# Side-chain swaps in a minibinder against an HTH cro/C1-type protein

The target was an HTH cro/C1-type domain-containing protein from the Terrabacteria group. Its site lay mainly on the helices of its C-terminal half, where aromatic and aliphatic side chains were interspersed with charged ones.

Target sequence: MIKIGGDTVNERIKKLRQALNLSQDEFGKRLGVTRGAITNIELNKVEPKPLFVDLICREFNASENWIRTGEGEMFVEKTESEELAAFFGDLLKDEPDFRHRLIAAMSRLTLDEWKVLEKLAVEAVEGIKKDGSE

The starting design was a helical minibinder of 73 residues: SFRESSRRFFRRAWRRYKRNVPARALVLVYALLAGDKDAREPARRVADAIDNPDSVTEEEFDRDLDVVLDALD

In silico complex, binder last:
């Protein structure tokens, strides 16, 4: 049962876009659709498909419960680890080569381990720059 | 795709968190894995921008990020 007015899924998508201070064009570009597609949804001309709602939630860190029902907070808080896990999940949808598999295997690192890796990676990039003749 | 998923991840890290250690580490690892000297300085700038989002414009961030992603691609 869908309420009409500012309490519909379509209106909450508009509220999300406005809260992010994005134009319909910018919002659509982030989602891979045209400005017209966003306009049609916001004018209640087209019902957003469940997969499109899922994309909105992932792209903008929006609460699925809030988008679908109006309850709770507009945004979810995600830790760095949760965002990284979502990224690694997306990477494995294709047939990954060795580089993709190596990067995805790093998904198991703790935050402290990431800090060590960051330091080493910075040193490697700076050292390679200094010794680039090799 | 790997490139699109990576681009979304790094842009989100830049826009939502001032300090995202995994994102900083990963963009540097991307440049190292690519083995392309020309990707190293852009990767360093992207990593620095993730720590200091206001230090760059969106156009500057995207230009450097795309260099790194193209090198690994």

All structures and binding outcomes described here were computed by a predictive model rather than measured. Each mutant was made from the current lead, the best design up to that point, and compared with it.

## 1. R8→L

R8, on binder helix 1, formed a salt bridge with target D90. The R8→L mutant was predicted to bind about as tightly as the current lead and was not kept. Leucine made no steady contact, and binder S5 and L26 lost touch with target F87 and W114, respectively. The salt bridge appeared dispensable.

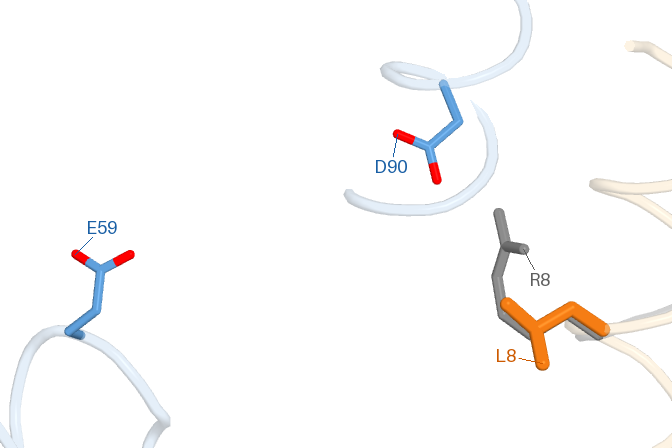
R8→L, with the old side chain in gray, the new one in orange, and target E59 and D90 in blue. The close-ups each come from a single predicted structure, whose polar contacts are dashed; a bond that most other predictions lack is treated as absent in the text.

## 2. L26→D

L26, on binder helix 2, nestled against target F87, M106 and W114. Against the current lead, L26→D likely lost on predicted binding. The mutant could not be placed reliably on the target. Burying a carboxylate among these nonpolar side chains would probably strip it of water with little compensation.

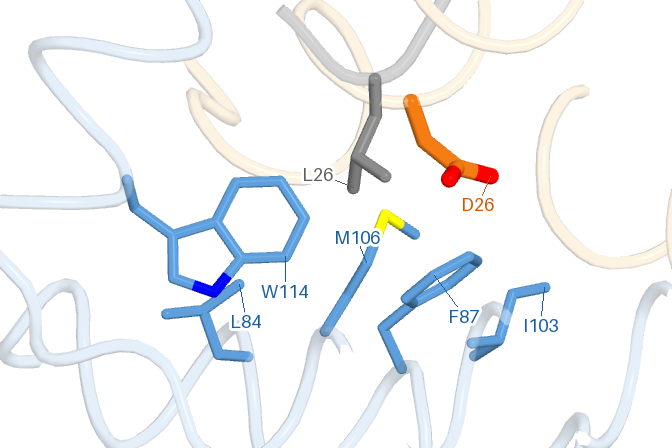
L26→D among target L84, F87, I103, M106 and W114.

## 3. A25→R

The neighbouring binder residue, A25, rested its methyl group on target W114 and E118. Introduced into the binder, A25→R gave a computed affinity that was compromised. No dependable structure emerged. Although arginine might have paired with E118, the space was probably too tight for its long side chain.

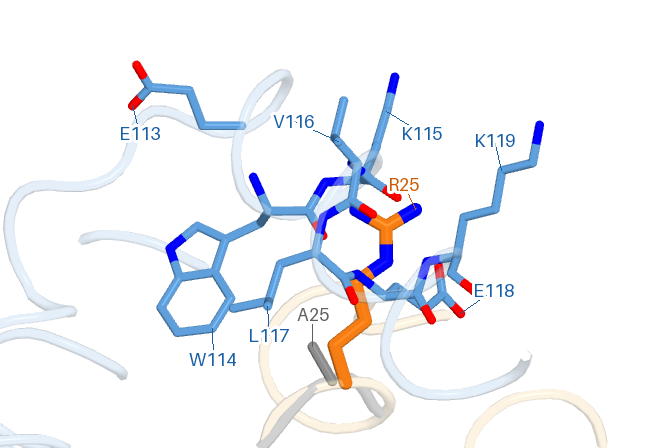
A25→R overlaid on the earlier design's pose, beside target W114, L117 and E118.

## 4. F2→S and P22→I

F2, on binder helix 1, touched target L91, H100 and I103, while P22, early in helix 2, lay against target L84 and W114. Introducing F2→S and P22→I decreased the predicted affinity. The binding geometry was uncertain. One swap removed an aromatic ring and the other added bulk near W114, but this mutant could not separate their effects.

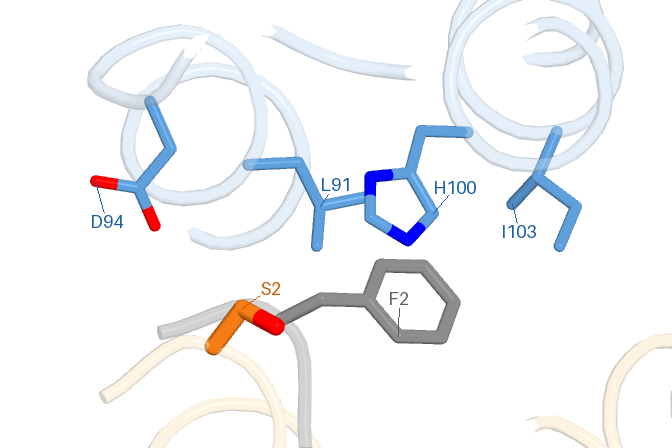
F2→S overlaid on the earlier design's pose, with target L91, D94, H100 and I103.

## 5. R24→Y and L26→V

On binder helix 2, R24 lay along target E118 and formed a salt bridge with it, and L26 met target F87, M106 and W114. With R24→Y and L26→V, the modelled complex was less tight than that of the current lead. Its contacts could not be assigned. Losing the charge pair, shortening the nonpolar side chain, or both could have been responsible.

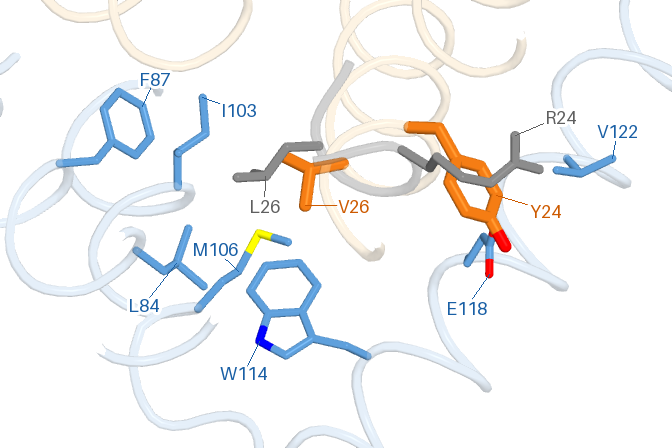
R24→Y and L26→V overlaid on the earlier design's pose, with target F87, M106, W114 and E118.

## 6. S5→A

S5, on binder helix 1, sat against target F87. Compared with the current lead, S5→A likely tied on predicted binding, and it was not adopted. The serine hydroxyl seemed to add little, although an uncertain placement of the mutant left that reading tentative.

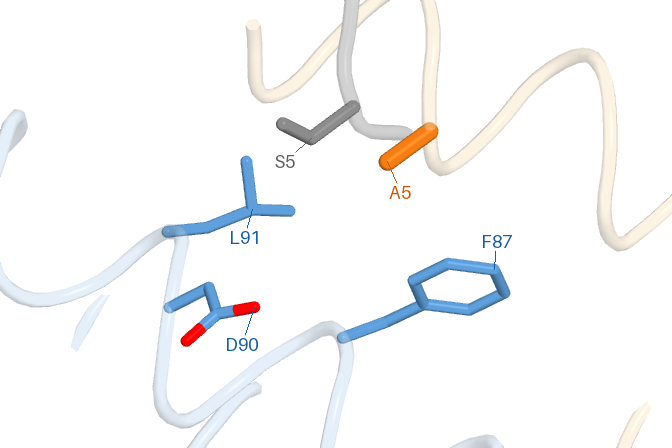
S5→A beside target F87, D90 and L91.

## 7. F9→Q and Y30→F

F9, on binder helix 1, covered target L84 and F87, and Y30, on helix 2, touched target I103. Together, F9→Q and Y30→F gave a reduced computed affinity, with no trustworthy arrangement of the chains. Replacing a ring with a polar amide was chemically more drastic than removing a hydroxyl, but neither swap was tested alone.

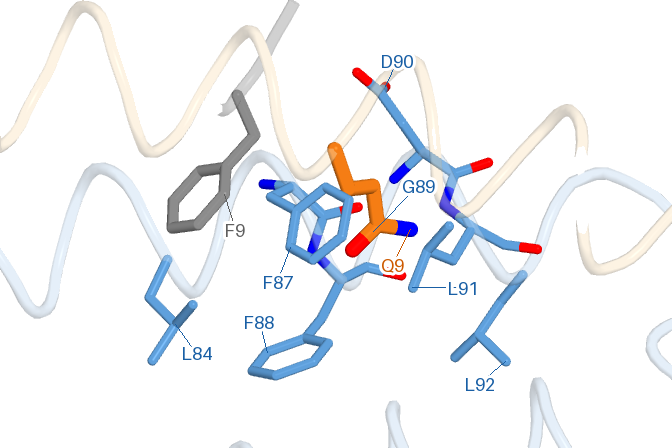
F9→Q overlaid on the earlier design's pose, near target L84, F87 and L91.

## 8. R12→H and R24→E

R12, on binder helix 1, hydrogen-bonded to the backbone of target R58, while binder R24 paired with target E118. Introducing R12→H and R24→E lowered the expected affinity. The new contacts remained unresolved. Glutamate may have turned attraction to E118 into repulsion, and the shorter histidine may have failed to reach the target backbone.

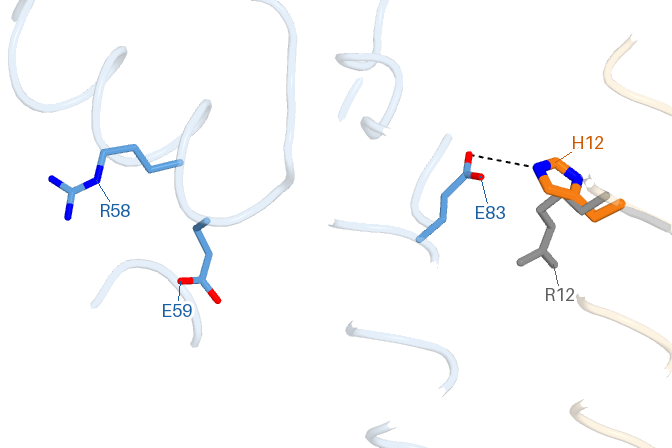
R12→H near target R58, E59 and E83.

## 9. R15→L

R15, on binder helix 1, had no lasting contact with the target. The R15→L complex was predicted to be about as tight as that of the current lead, which stayed in place. Leucine only grazed target A19 and L20, suggesting a position too peripheral for added hydrophobicity to matter.

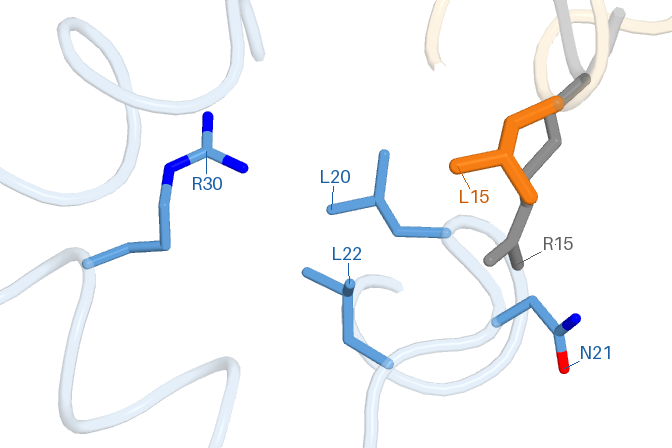
R15→L with target L20, N21, L22 and R30.

## 10. F9→N and P22→W

Binder F9 and P22 both touched target L84, with F9 also reaching target F87 and P22 meeting target W114. Against the current lead, F9→N with P22→W likely lost on computed binding. No clear binding mode was found. Asparagine could have left a nonpolar patch uncovered, and tryptophan could have crowded the space that proline had filled.

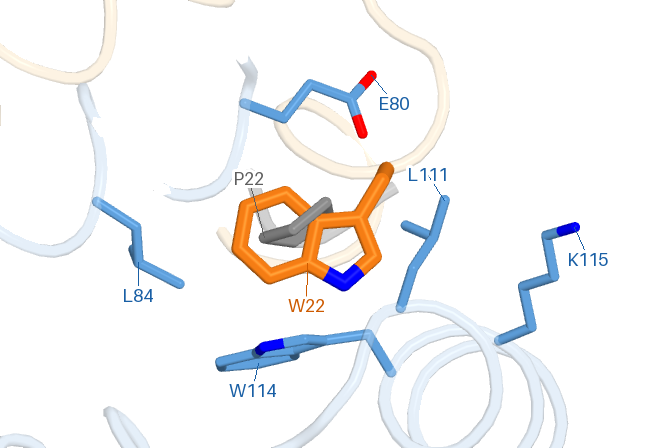
P22→W overlaid on the earlier design's pose, among target E80, L84, L111 and W114.

## 11. R24→P and L28→I

Along binder helix 2, R24 engaged target E118, and L28 lay across target A121, V122 and V125. The swaps R24→P and L28→I gave a weakened predicted affinity. The binder's placement was unreliable. Proline could not form the salt bridge and may have distorted the helix, while any cost of isoleucine's different branching could not be isolated.

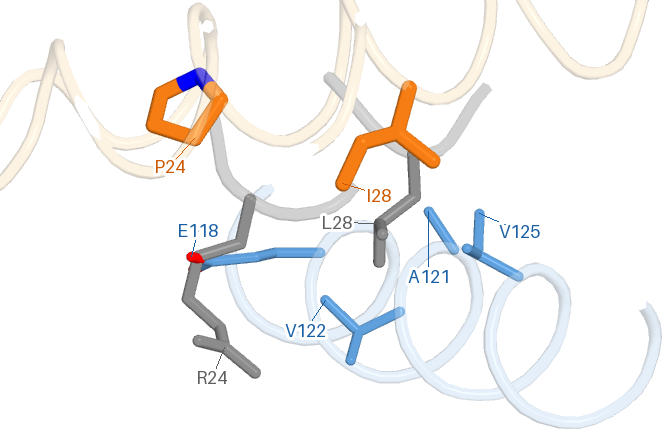
R24→P and L28→I with target E118, A121, V122 and V125.

## 12. F2→Y

The ring of binder F2 contacted target L91, H100 and I103. Adding a hydroxyl through F2→Y left the modelled affinity essentially unchanged, and the swap was not retained. The position apparently tolerated extra polarity, but the structure was too uncertain to show where the tyrosine lay.

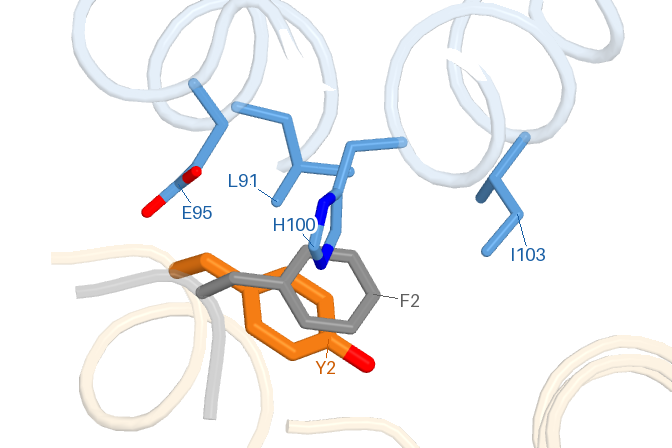
F2→Y beside target L91, E95, H100 and I103.

## 13. A25→I

Binder A25 faced target W114 and E118 from helix 2. The A25→I mutant was predicted to bind less tightly than the current lead and had no well-defined position on the target. Since a nonpolar replacement and a charged one had both fared poorly, excess size was the likeliest shared cause.

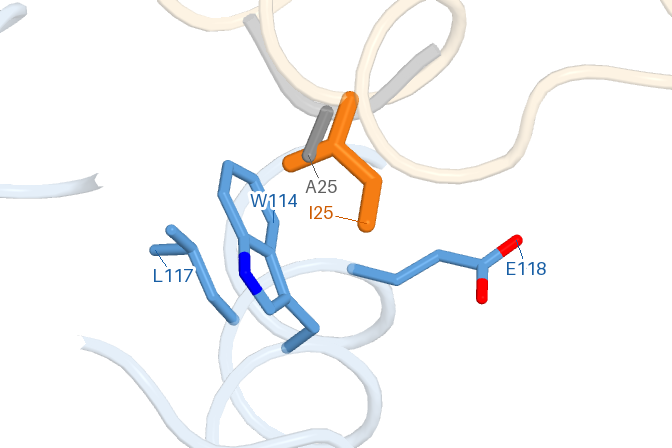
A25→I beside target W114, L117 and E118.

## 14. R11→D

R11, on binder helix 1, stood close to the like charge of target R30. Against the current lead, R11→D likely tied on predicted binding and was set aside. Reversing the charge might have relieved a repulsion, but no reliable structure was available to explain why it brought no gain.

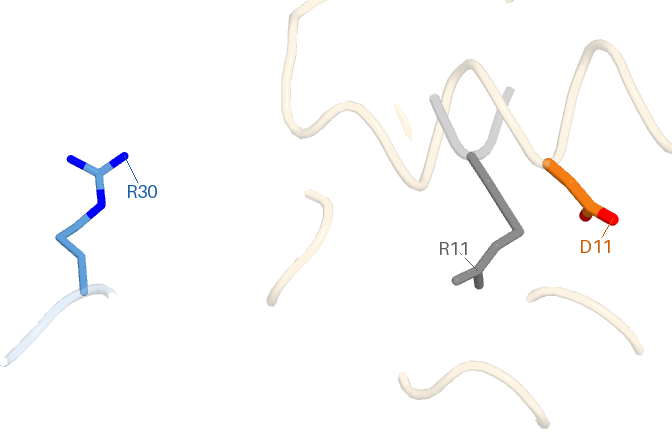
R11→D with target R30.

## 15. R40→L

R40, on binder helix 3, leaned against target I128. Introduced into the binder, R40→L gave an improved computed affinity, and this mutant replaced the starting design as the current lead.

Leucine kept the contact with I128 and extended it to target V125 and K129. Elsewhere, binder V21 traded target E118 for L111, and binder L26 reached target I103. A branched hydrocarbon probably suited the nonpolar surface of V125 and I128 better than arginine had, and it also removed a positive charge from the vicinity of K129.

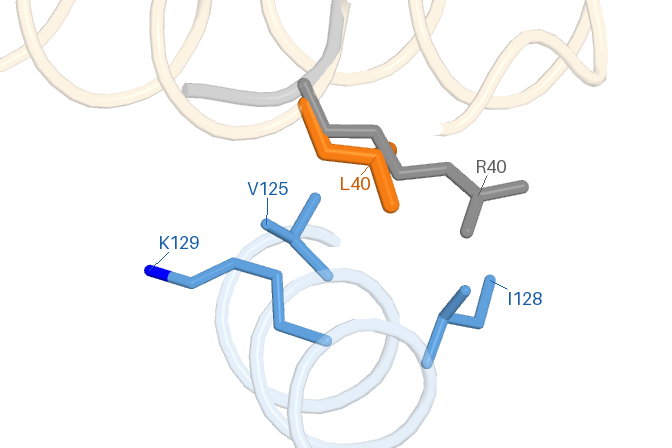
R40→L with target V125, I128 and K129.

## 16. F2→S and V21→T

In the current lead, binder F2 touched target L91, R99, H100 and I103 and made a backbone hydrogen bond to target D94. V21, at the start of binder helix 2, met target L111, W114 and K115. Introducing F2→S and V21→T increased the predicted affinity, and both swaps were carried forward alongside R40→L.

Serine retained only L91, while threonine kept W114 and K115 and exchanged L111 for E118. Binder R16 gained a salt bridge with target E77, and binder S5 and Y30 came against target D90 and F87, respectively, although binder L26 lost target I103. Threonine, similar in shape to valine but polar, may have suited its charged neighbours, and the scattered changes suggested that the binder had settled differently. Neither swap could be credited alone. The ring at position 2 was evidently dispensable in this background, which cast some suspicion on P22→I in mutant 4.

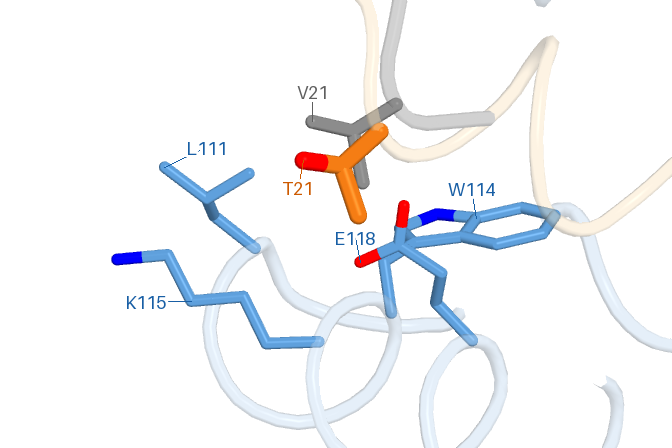
V21→T among target L111, W114, K115 and E118.

## 17. L72→F

L72, on binder helix 4, rested on target R99 and hydrogen-bonded to it through the backbone. The L72→F complex was predicted to be tighter than that of the current lead, and the swap was kept.

Phenylalanine preserved both interactions and also reached target H100 and I103, while binder V29 gained a contact with I103. The broader ring probably covered surface that leucine could not. Both H100 and I103 had earlier been touched by binder F2, so an aromatic side chain now met this patch from the other end of the chain.

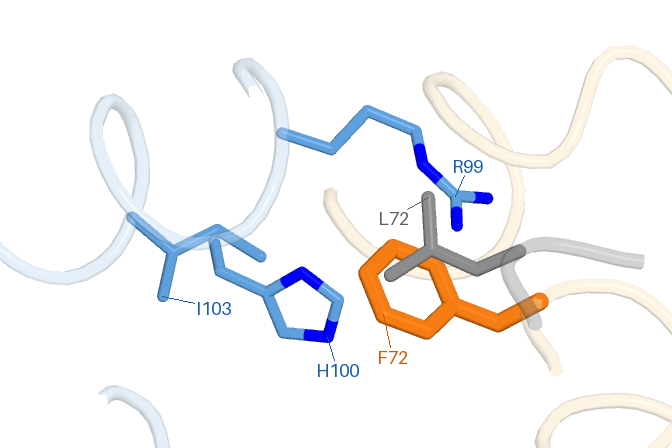
L72→F beside target R99, H100 and I103.

## 18. P22→V

Binder P22 still lay against target L84 and W114. Against the current lead, P22→V likely tied on modelled binding and was not carried forward. Valine touched the same residues, while binder L40 picked up target K129 and binder V29 lost target M106. A compact nonpolar side chain seemed sufficient here, with no special need for the proline ring.

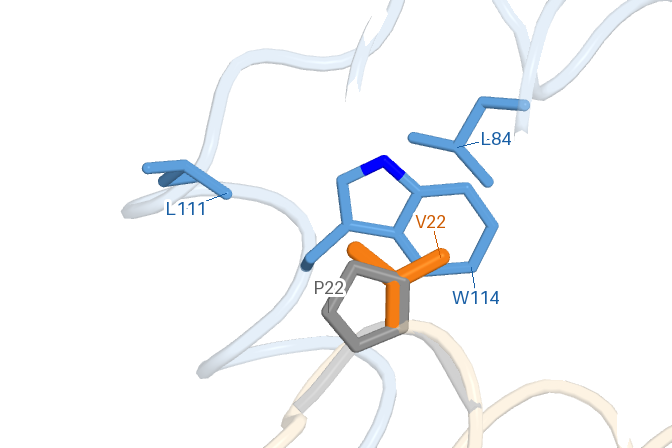
P22→V with target L84, L111 and W114.

## The resulting design and the target's preferences

The best design overall was mutant 17, which carried F2→S, V21→T, R40→L and L72→F. It was predicted to bind far better than the starting design, and its interface was modelled with confidence.

Final sequence: SSRESSRRFFRRAWRRYKRNTPARALVLVYALLAGDKDALEPARRVADAIDNPDSVTEEEFDRDLDVVLDAFD

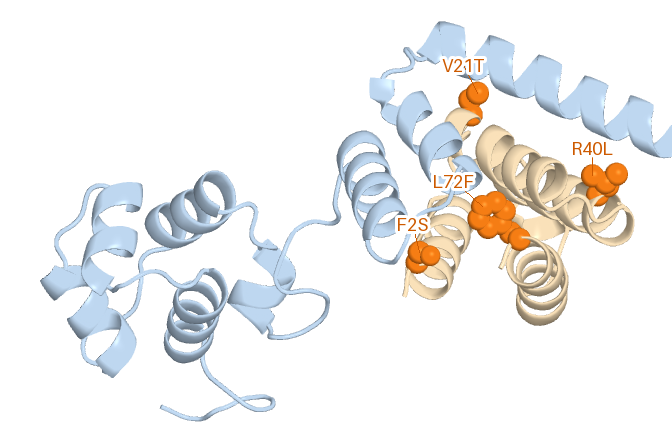
The final complex, with the target in pale blue, the binder in pale orange, and side chains that differ from the start as orange spheres.

The predictions favored a largely nonpolar interface built around binder helix 2. Its L26 met target F87 and W114, its V29, Y30 and L33 gathered around target I103, and its L28 and L32 followed the target helix from A121 to V125. Binder F9 added cover over target L84 and F87. The clearest single gains extended this surface, with an aliphatic leucine at binder position 40 against target V125 and I128, and an aromatic phenylalanine at position 72 against target R99, H100 and I103.

Near target W114, the predictions favored compact binder residues: alanine at 25, and proline or valine at 22. Serine at 2 and threonine at 21 were favored as a pair. Binder R16, R24 and E41 supplied salt bridges to target E77 and E83, to E118, and to K129, respectively, though none was tested alone. Changing the charges at binder positions 8, 11 and 15 made little predicted difference.

The swaps most clearly to avoid were a bulky residue at binder position 25 and an acidic one at 26. On the weaker evidence of double mutants, the predictions also favored keeping the ring at 9, retaining arginine at 24, and placing nothing larger than valine at 22.